# A helical minibinder for an HPF/RaiA family protein

The binder covers a mostly helical, arginine-rich surface on an HPF/RaiA family ribosome-associated protein from a Deltaproteobacteria bacterium. The binder has 65 residues and meets this surface with its first and third helices.

Target: MPIPTEITFHEIPHSDSVEAAIHRWVARLEHVHDRIIRCMVKIEQPHKSHRQGREFEIHVVLEWWGENIASSRHRHEDIYVAIADAFRASRRQLLHQRDTRRDFVKAPGTVRHVTNM

Starting binder: PPEPSEEELERLYDQADRAILEVKRGVSPARYREIIRLYEELVRKYPGVRSFRLVLAELRALERQ

This is the structural model for those sequences.
């Protein structure tokens, strides 16, 4: 069953192509975790009236079983790149949270790489 | 059959994403057919995986334009 997804085009025109791209990305998440409750996507262009800020901002929120939430926000001039970056980051958050749950702290003397945590 | 690992899925999706973006930007789809064949095999092996079917449908639709 498809993940319930809410897409908001905030003060920008709706696009069927953008919606299709989002749904394609959402379908990929169905294999990362089959208990994803819902996905919320907000699309904005926060500085569209400024000559220096014509980027799209994509906010992706994923909720899954156990009150777990992954949230990402990415900006890019190309809306499809911003969407891809936001969903890739959300997917990595899902994977990281799942993997961290299964990892035990190693015995003393084991080097742990905590570069992004 | 055993599902692909999360790392393998990421590689498969990244490959398709790059190809789709290139086609949308007017780049020739020569490598494109290799990716279509790959996803045809994925859909055959994992027919219940909706994301594979959606990617394949998008790849085929863009190839026809």
């Amino acid at each position: 069953m498809p993940i319930p997804t809410e897409i908001t085009f905030h003060e920008i025109p709706h696009s069927d192509s953008v919606e299709a791209a989002i749904h394609r990305w959402v379908a990929r998440l169905e294999h990362v975790h089959d208990r994803i409750i819902r996905c919320m996507v907000k699309i904005e262009q926060p500085h569209k009236s400024h000559r220096q800020g014509r980027e799209f901002e994509i906010h992706v929120v994923l909720e899954w079983w156990g009150e777990n939430i992954a949230s990402s926000r990415h900006r890019h001039e190309d809306i499809y790149v911003a969407i891809a970056d936001a969903f890739r980051a959300s997917r990595r958050q899902l994977l990281h949270q799942r993997d961290t749950r299964r990892d035990f702290v190693k015995a003393p003397g084991t080097v742990r790489h905590v570069t992004n945590m | 059959p055993p599902e692909p690992s999360e790392e393998e899925l990421e590689r498969l999706y990244d490959q398709a994403d790059r190809a789709i973006l290139e086609v949308k930007r007017g780049v020739s789809p020569a490598r494109y057919r290799e990716i279509i064949r790959l996803y045809e095999e994925l859909v055959r092996k994992y027919p219940g995986v909706r994301s594979f079917r959606l990617v394949l449908a998008e790849l085929r639709a863009l190839e026809r334009q």

All structures and outcomes here come from computation, and none has been measured in a laboratory. Each mutant is built on and compared with the baseline, the best design up to that point. Edits always refer to binder residues.

## Helix 1 and the target's arginines

E10Q/D17I removes two acids from helix 1. E10 forms a salt bridge with target R91, while D17 bridges to R24, R28 and R88 and rests against W25. Incorporating the pair is predicted to reduce affinity sharply. The mutant has no reliable pose, plausibly because neither new side chain offsets the arginines' positive charge.

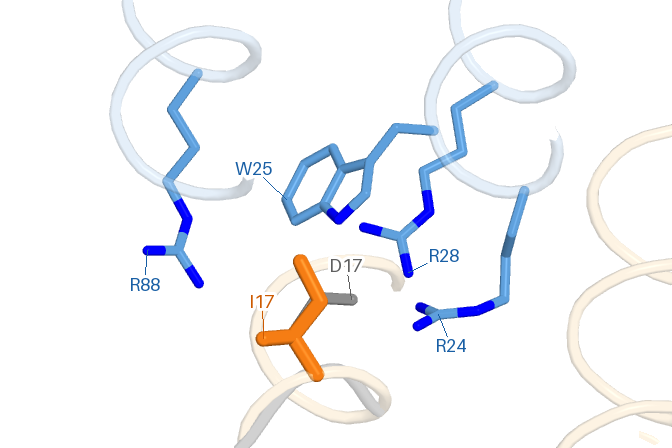
D17I superposed on the baseline pose near target R24, W25, R28 and R88, with the old side chain gray, the new one orange and target residues blue. Here and below, any dashes link polar atoms that lie close in one sampled model; the description keeps to bonds found in a majority of the models.

E6A/Y13F also changes helix 1, where E6 pairs with target R91 and R98 and touches L95, and Y13 lies against R28. Given these edits, the binder is expected to bind worse. Its placement becomes uncertain. Losing E6's charge is a reasonable suspect, although the tyrosine hydroxyl disappears at the same time.

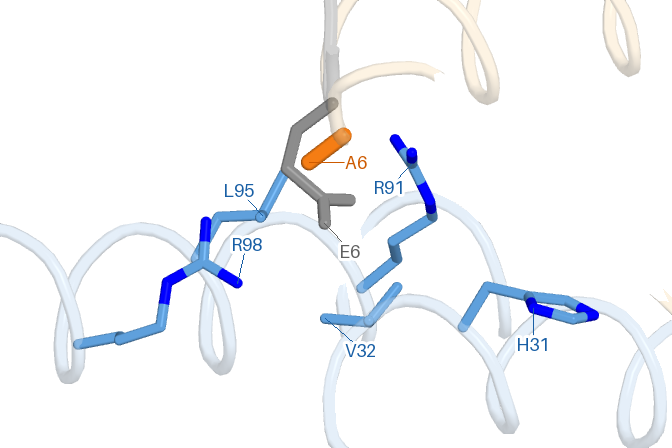
E6A superposed on the baseline pose near target H31, V32, R91, L95 and R98.

D17G removes only the side chain that links target R24, R28 and R88. After this edit, the modelled binder holds on far more loosely than the baseline and has no dependable pose. Position 17 therefore matters by itself, probably through its charge, though glycine may also weaken the helix.

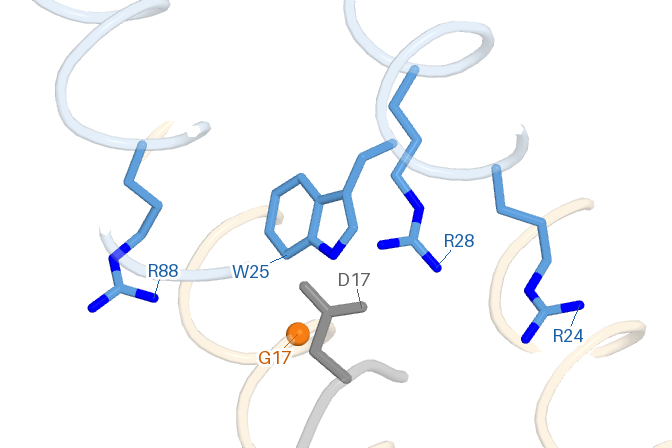
D17G beside target R24, W25, R28 and R88.

D14E/D17S lengthens the acid paired with target R88 and puts a small hydroxyl in place of D17's three salt bridges. Binding-wise, the mutant is predicted to be severely impaired. It cannot be placed with confidence, which suggests that neither serine nor a longer acid one turn away replaces the charge at 17.

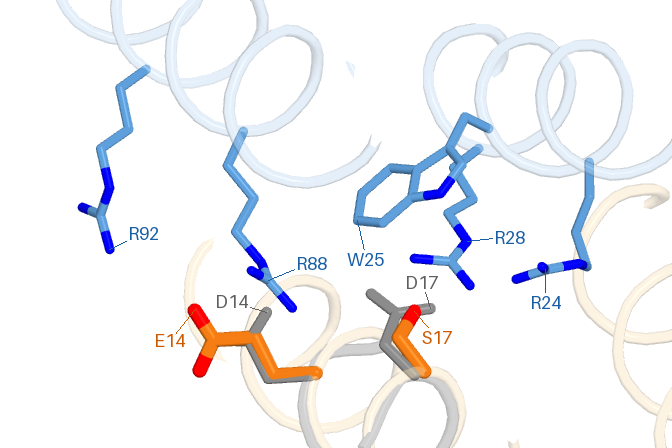
D14E/D17S superposed on the baseline pose near target R24, W25, R28, R88 and R92.

## Helix 3 and its neighbors

R50S/S51Q alters the start of helix 3. R50 forms a salt bridge with target E30 and lies against P2 and A27, while S51 sits against A27 and R28. In the prediction, the binder bearing these edits falls far short of the baseline. No clear pose emerges. Serine cannot supply R50's charge or reach, and glutamine may crowd the spot at 51.

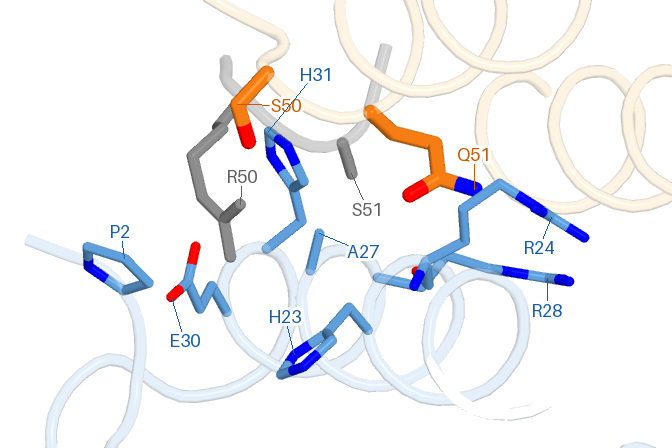
R50S/S51Q beside target P2, H23, R24, A27, R28, E30 and H31.

V55A trims a helix 3 residue that only grazes target R24 and R28. After the edit, the binder is predicted to bind tighter, and this mutant becomes the baseline. A55 still just brushes R24, but binder I20 now packs against that arginine, and binder K24 is no longer close to its like charge. The smaller side chain may let the helices settle more comfortably around R24.

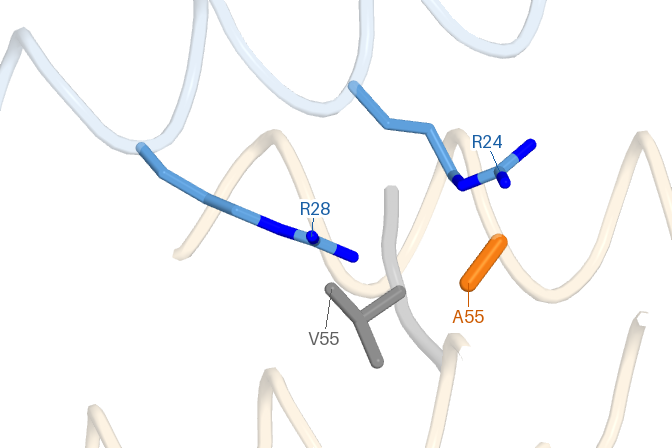
V55A beside target R24 and R28.

D14Q/S51A/E58T spans both helices. D14 pairs with target R88, S51 touches A27 and R28, and E58 only skims S17, A20 and R24. Incorporating all three is predicted to boost affinity greatly, so they are carried forward. A51 keeps the serine's contacts, and T58 both hydrogen-bonds to R24 and packs against it. Q14 has no lasting contact, and D17 loses its bridge to R24. A closer fit along helix 3 may outweigh those losses, but no single edit can take the credit.

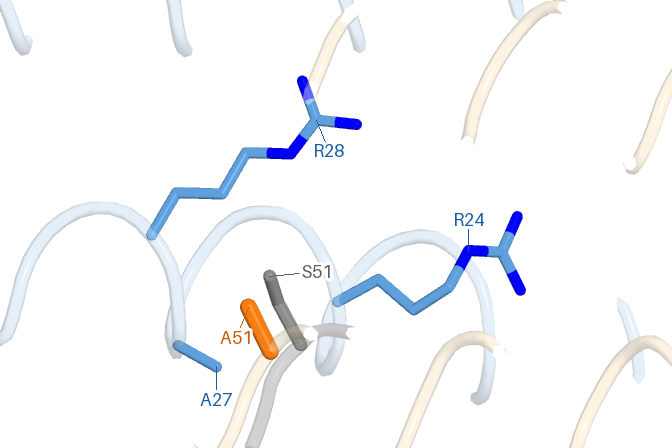
S51A beside target R24, A27 and R28.

G48T/R50Y/L54N changes loop residue G48, which grazes target H31, along with R50, the partner of E30, and L54, which lies on H23 and R24. With these edits, the binder is expected to bind much worse. There is no trustworthy pose. Losing a salt bridge and a nonpolar contact together could explain this, and threonine may also strain the loop.

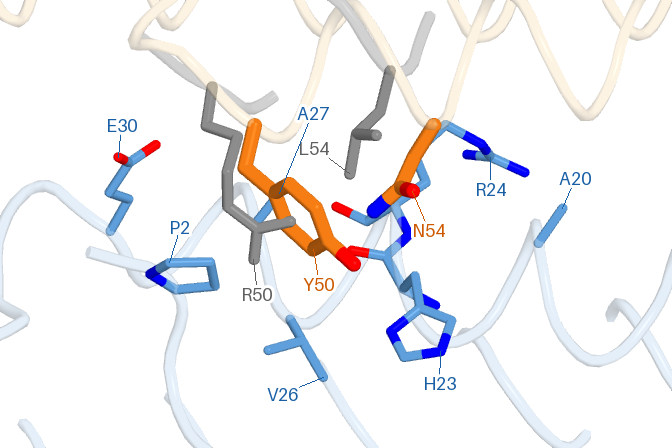
R50Y/L54N beside target P2, A20, H23, R24, V26, A27 and E30.

## Position 17 and the residues around the interface

E3I/D17E replaces an N-terminal acid that brushes target H31 and lengthens D17, now paired with R28. After these edits, the modelled binder holds the target far more loosely than the baseline does. Its pose is unresolved. Position 17 keeps its charge, and the contacts do not reveal which edit is responsible.

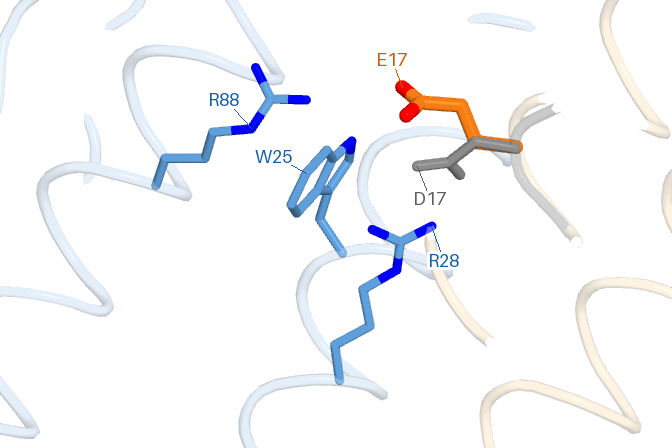
D17E superposed on the baseline pose near target W25, R28 and R88.

E10Q/D17N/T58E neutralizes the partners of target R91 and R28 and replaces the threonine bonded to R24. Binding-wise, the mutant is predicted to be heavily impaired. It adopts a different pose, in which Q10 has no stable contact, N17 lies on W65, and E58 pairs with R35, hydrogen-bonds to W64 and packs against both tryptophans. Amides resemble the acids in shape, so the move suggests that charge helps hold the binder at its original site.

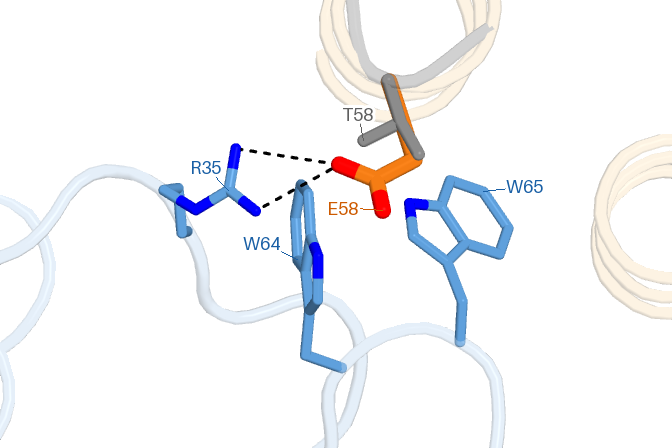
T58E beside target R35, W64 and W65, with the baseline binder superposed on the mutant.

E10D/D17E/A55F shortens the acid paired with target R91, lengthens the one paired with R28, and enlarges the alanine that grazes R24. The binder bearing these edits is computed to underperform the baseline. Both salt bridges survive and F55 packs on R24, so the contacts offer no clear explanation. Bulk at 55 is a candidate, given that alanine is also favored over valine there.

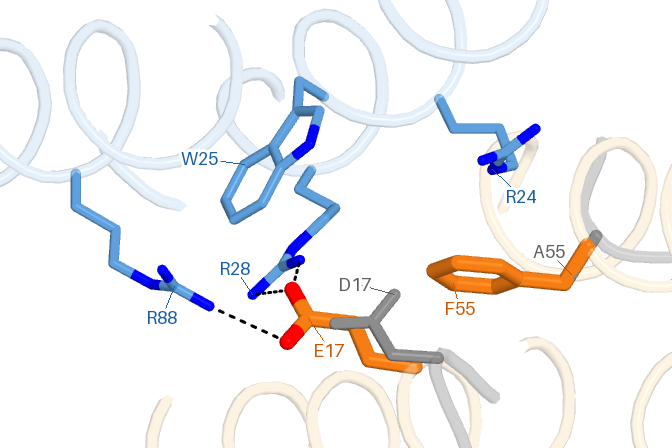
D17E/A55F beside target R24, W25, R28 and R88.

E3K/I20V/R50K reverses a charge near target H31, shortens the isoleucine on R24, and swaps the arginine that touches P2, A27 and E30 for lysine. After these edits, the binder is predicted to bind much more loosely. No convincing pose is found. Two of the changes are conservative, but each may lose useful reach, and added positive charge is likely unwelcome near so many arginines.

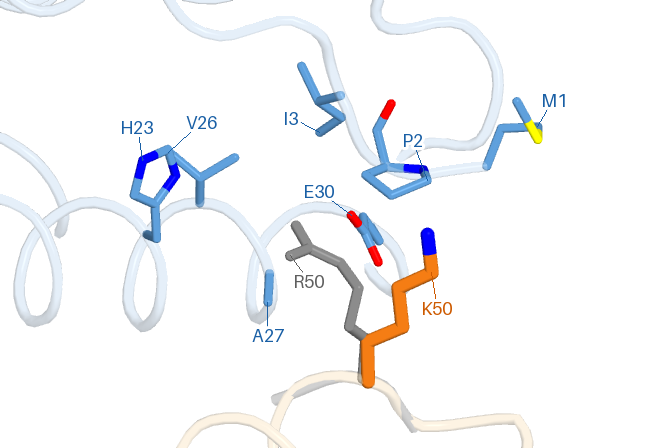
R50K superposed on the baseline pose near target M1, P2, I3, H23, V26, A27 and E30.

## The stretch from target R24 to R28

E6S/I20Q/A51W changes the partner of target R98, the isoleucine against R24, and the alanine against A27 and R28. Incorporating them is predicted to reduce affinity greatly. The binder has no settled placement. Tryptophan is probably too large where alanine already touches the target's helix, though the lost acid and the more polar residue at 20 may contribute.

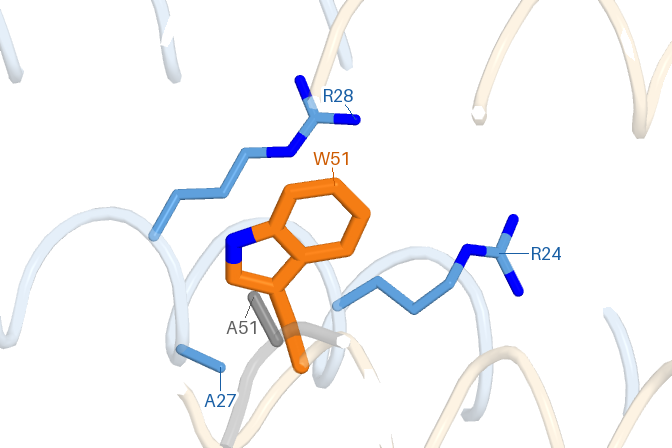
A51W superposed on the baseline pose near target R24, A27 and R28.

Y13M/Q14D replaces a tyrosine that packs on target R28 and shares a backbone hydrogen bond with it, and restores aspartate where Q14 makes no lasting contact. Given both, the binder is expected to bind better, and it becomes the baseline. M13 keeps the hydrogen bond and lies against both R24 and R28, while D14 bridges to R28 and R88. Elsewhere, binder E10 gains a bridge to R28, D17 regains R24, and K24 hydrogen-bonds to target S17, although A51 loses touch with R28. Flexible methionine may give the arginines room to reach the surrounding acids, but its effect cannot be separated from the restored charge.

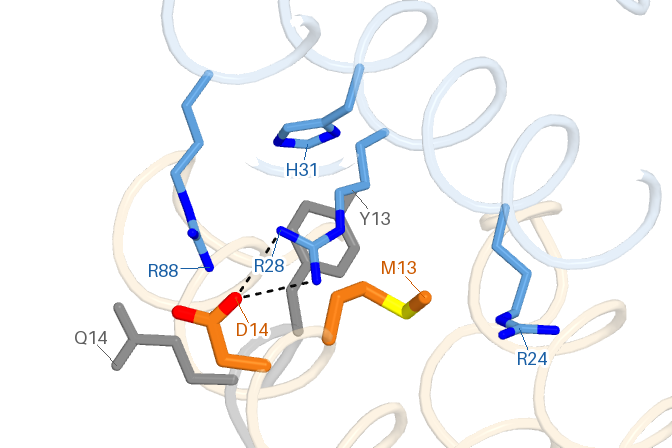
Y13M/Q14D beside target R24, R28, H31 and R88.

## Helix 2 and the neighboring end of helix 1

A30G changes a helix 2 residue with no steady target contact. After the edit, the modelled binder holds on about as tightly as the baseline, which stays in place. G30 makes no steady contact either, consistent with a position outside the interface.

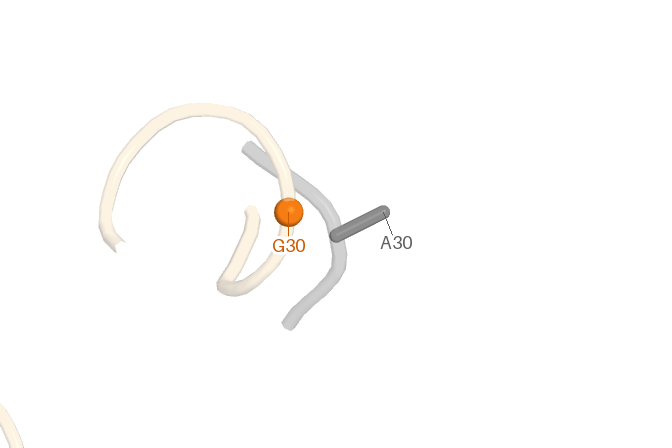
A30G, with no target residue close enough to be drawn.

D17E/Y32L lengthens the acid bridging target R24 and R28 and replaces a helix 2 tyrosine that has no steady target contact. Binding-wise, the mutant is predicted to be improved, and both edits are kept. E17 pairs with R24 alone, L32 stays off the target, and the backbone hydrogen bond to R28 passes from M13 to E10. D17E also appears in two earlier mutants that fare worse, so context seems to matter. With E10 and D14 now pairing with R28, position 17 may be free to serve R24, though Y32L could also act through the binder's fold.

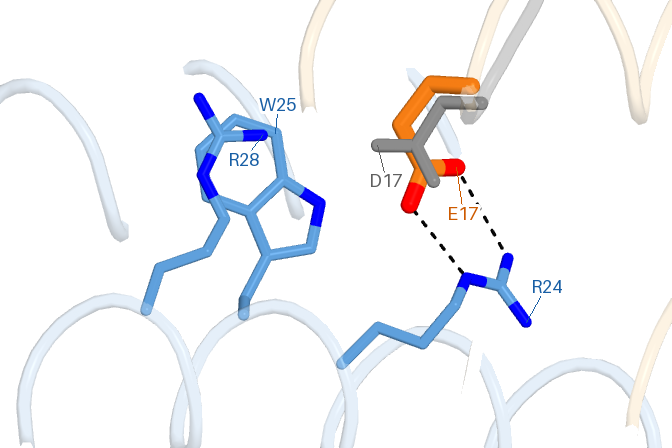
D17E beside target R24, W25 and R28.

K24F replaces the helix 1 lysine that hydrogen-bonds to target S17. The binder bearing it performs far below the baseline in the prediction and lacks a reliable pose. Earlier baselines manage without that bond, so a bulky nonpolar ring at this polar edge may matter as much as the lost contact.

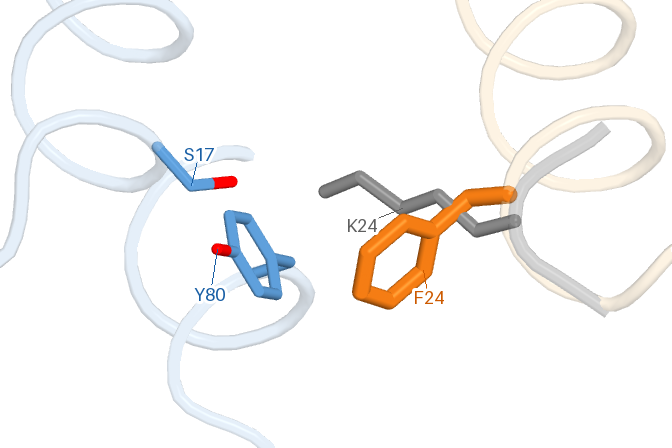
K24F superposed on the baseline pose near target S17 and Y80.

## Both helices along the target surface

E6Q/L54Y/T58W neutralizes the partner of target R98 and puts aromatic rings in place of L54, on H23 and R24, and T58, bonded to R24. After these edits, the binder is expected to bind far more loosely. Its position on the target is uncertain. Two large rings probably crowd the helix around R24, and the missing salt bridge may add to the cost.

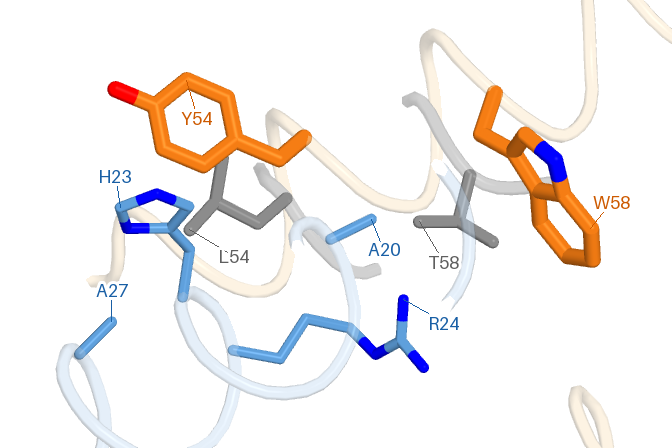
L54Y/T58W superposed on the baseline pose near target A20, H23, R24 and A27.

## The resulting interface

The best design is the D17E/Y32L mutant, which differs from the start by Y13M/D17E/Y32L/S51A/V55A/E58T. It has a confidently modelled interface and is predicted to bind far better than the starting binder.

Final binder: PPEPSEEELERLMDQAERAILEVKRGVSPARLREIIRLYEELVRKYPGVRAFRLALATLRALERQ

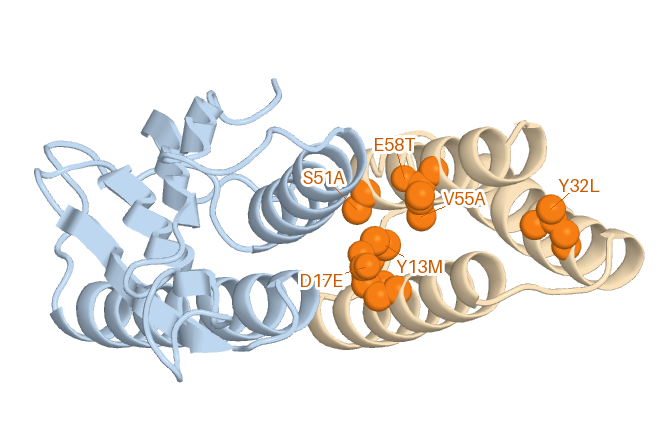
The final complex, with the target pale blue, the binder pale orange and side chains that differ from the start as orange spheres.

The predictions favor a row of acids along binder helix 1: E6 for target R98, E10 for R28 and R91, D14 for R28 and R88, and E17 for R24. Position 17 has the clearest support, since every mutant without an acid there fares far worse. The choice between aspartate and glutamate appears to depend on the rest of the design, and the charge at 14 can be spared in at least one setting.

Nonpolar side chains of moderate size suit the spaces alongside these charges. Binder M13, I20 and L54 all lie against target R24, while L9 and V49 cover H31. On helix 3, the predictions favor arginine at 50 for target E30, alanine at 51 and 55, and threonine at 58 to bond with R24, although only 55 is tested alone. Binder position 24 is better left as lysine, within reach of target S17.

The changes to avoid, by these predictions, are neutralizing the acids at 6, 10 or 17, replacing R50, and placing aromatic bulk at 24, 51, 54, 55 or 58. Apart from D17G and K24F, those warnings rest on combined edits.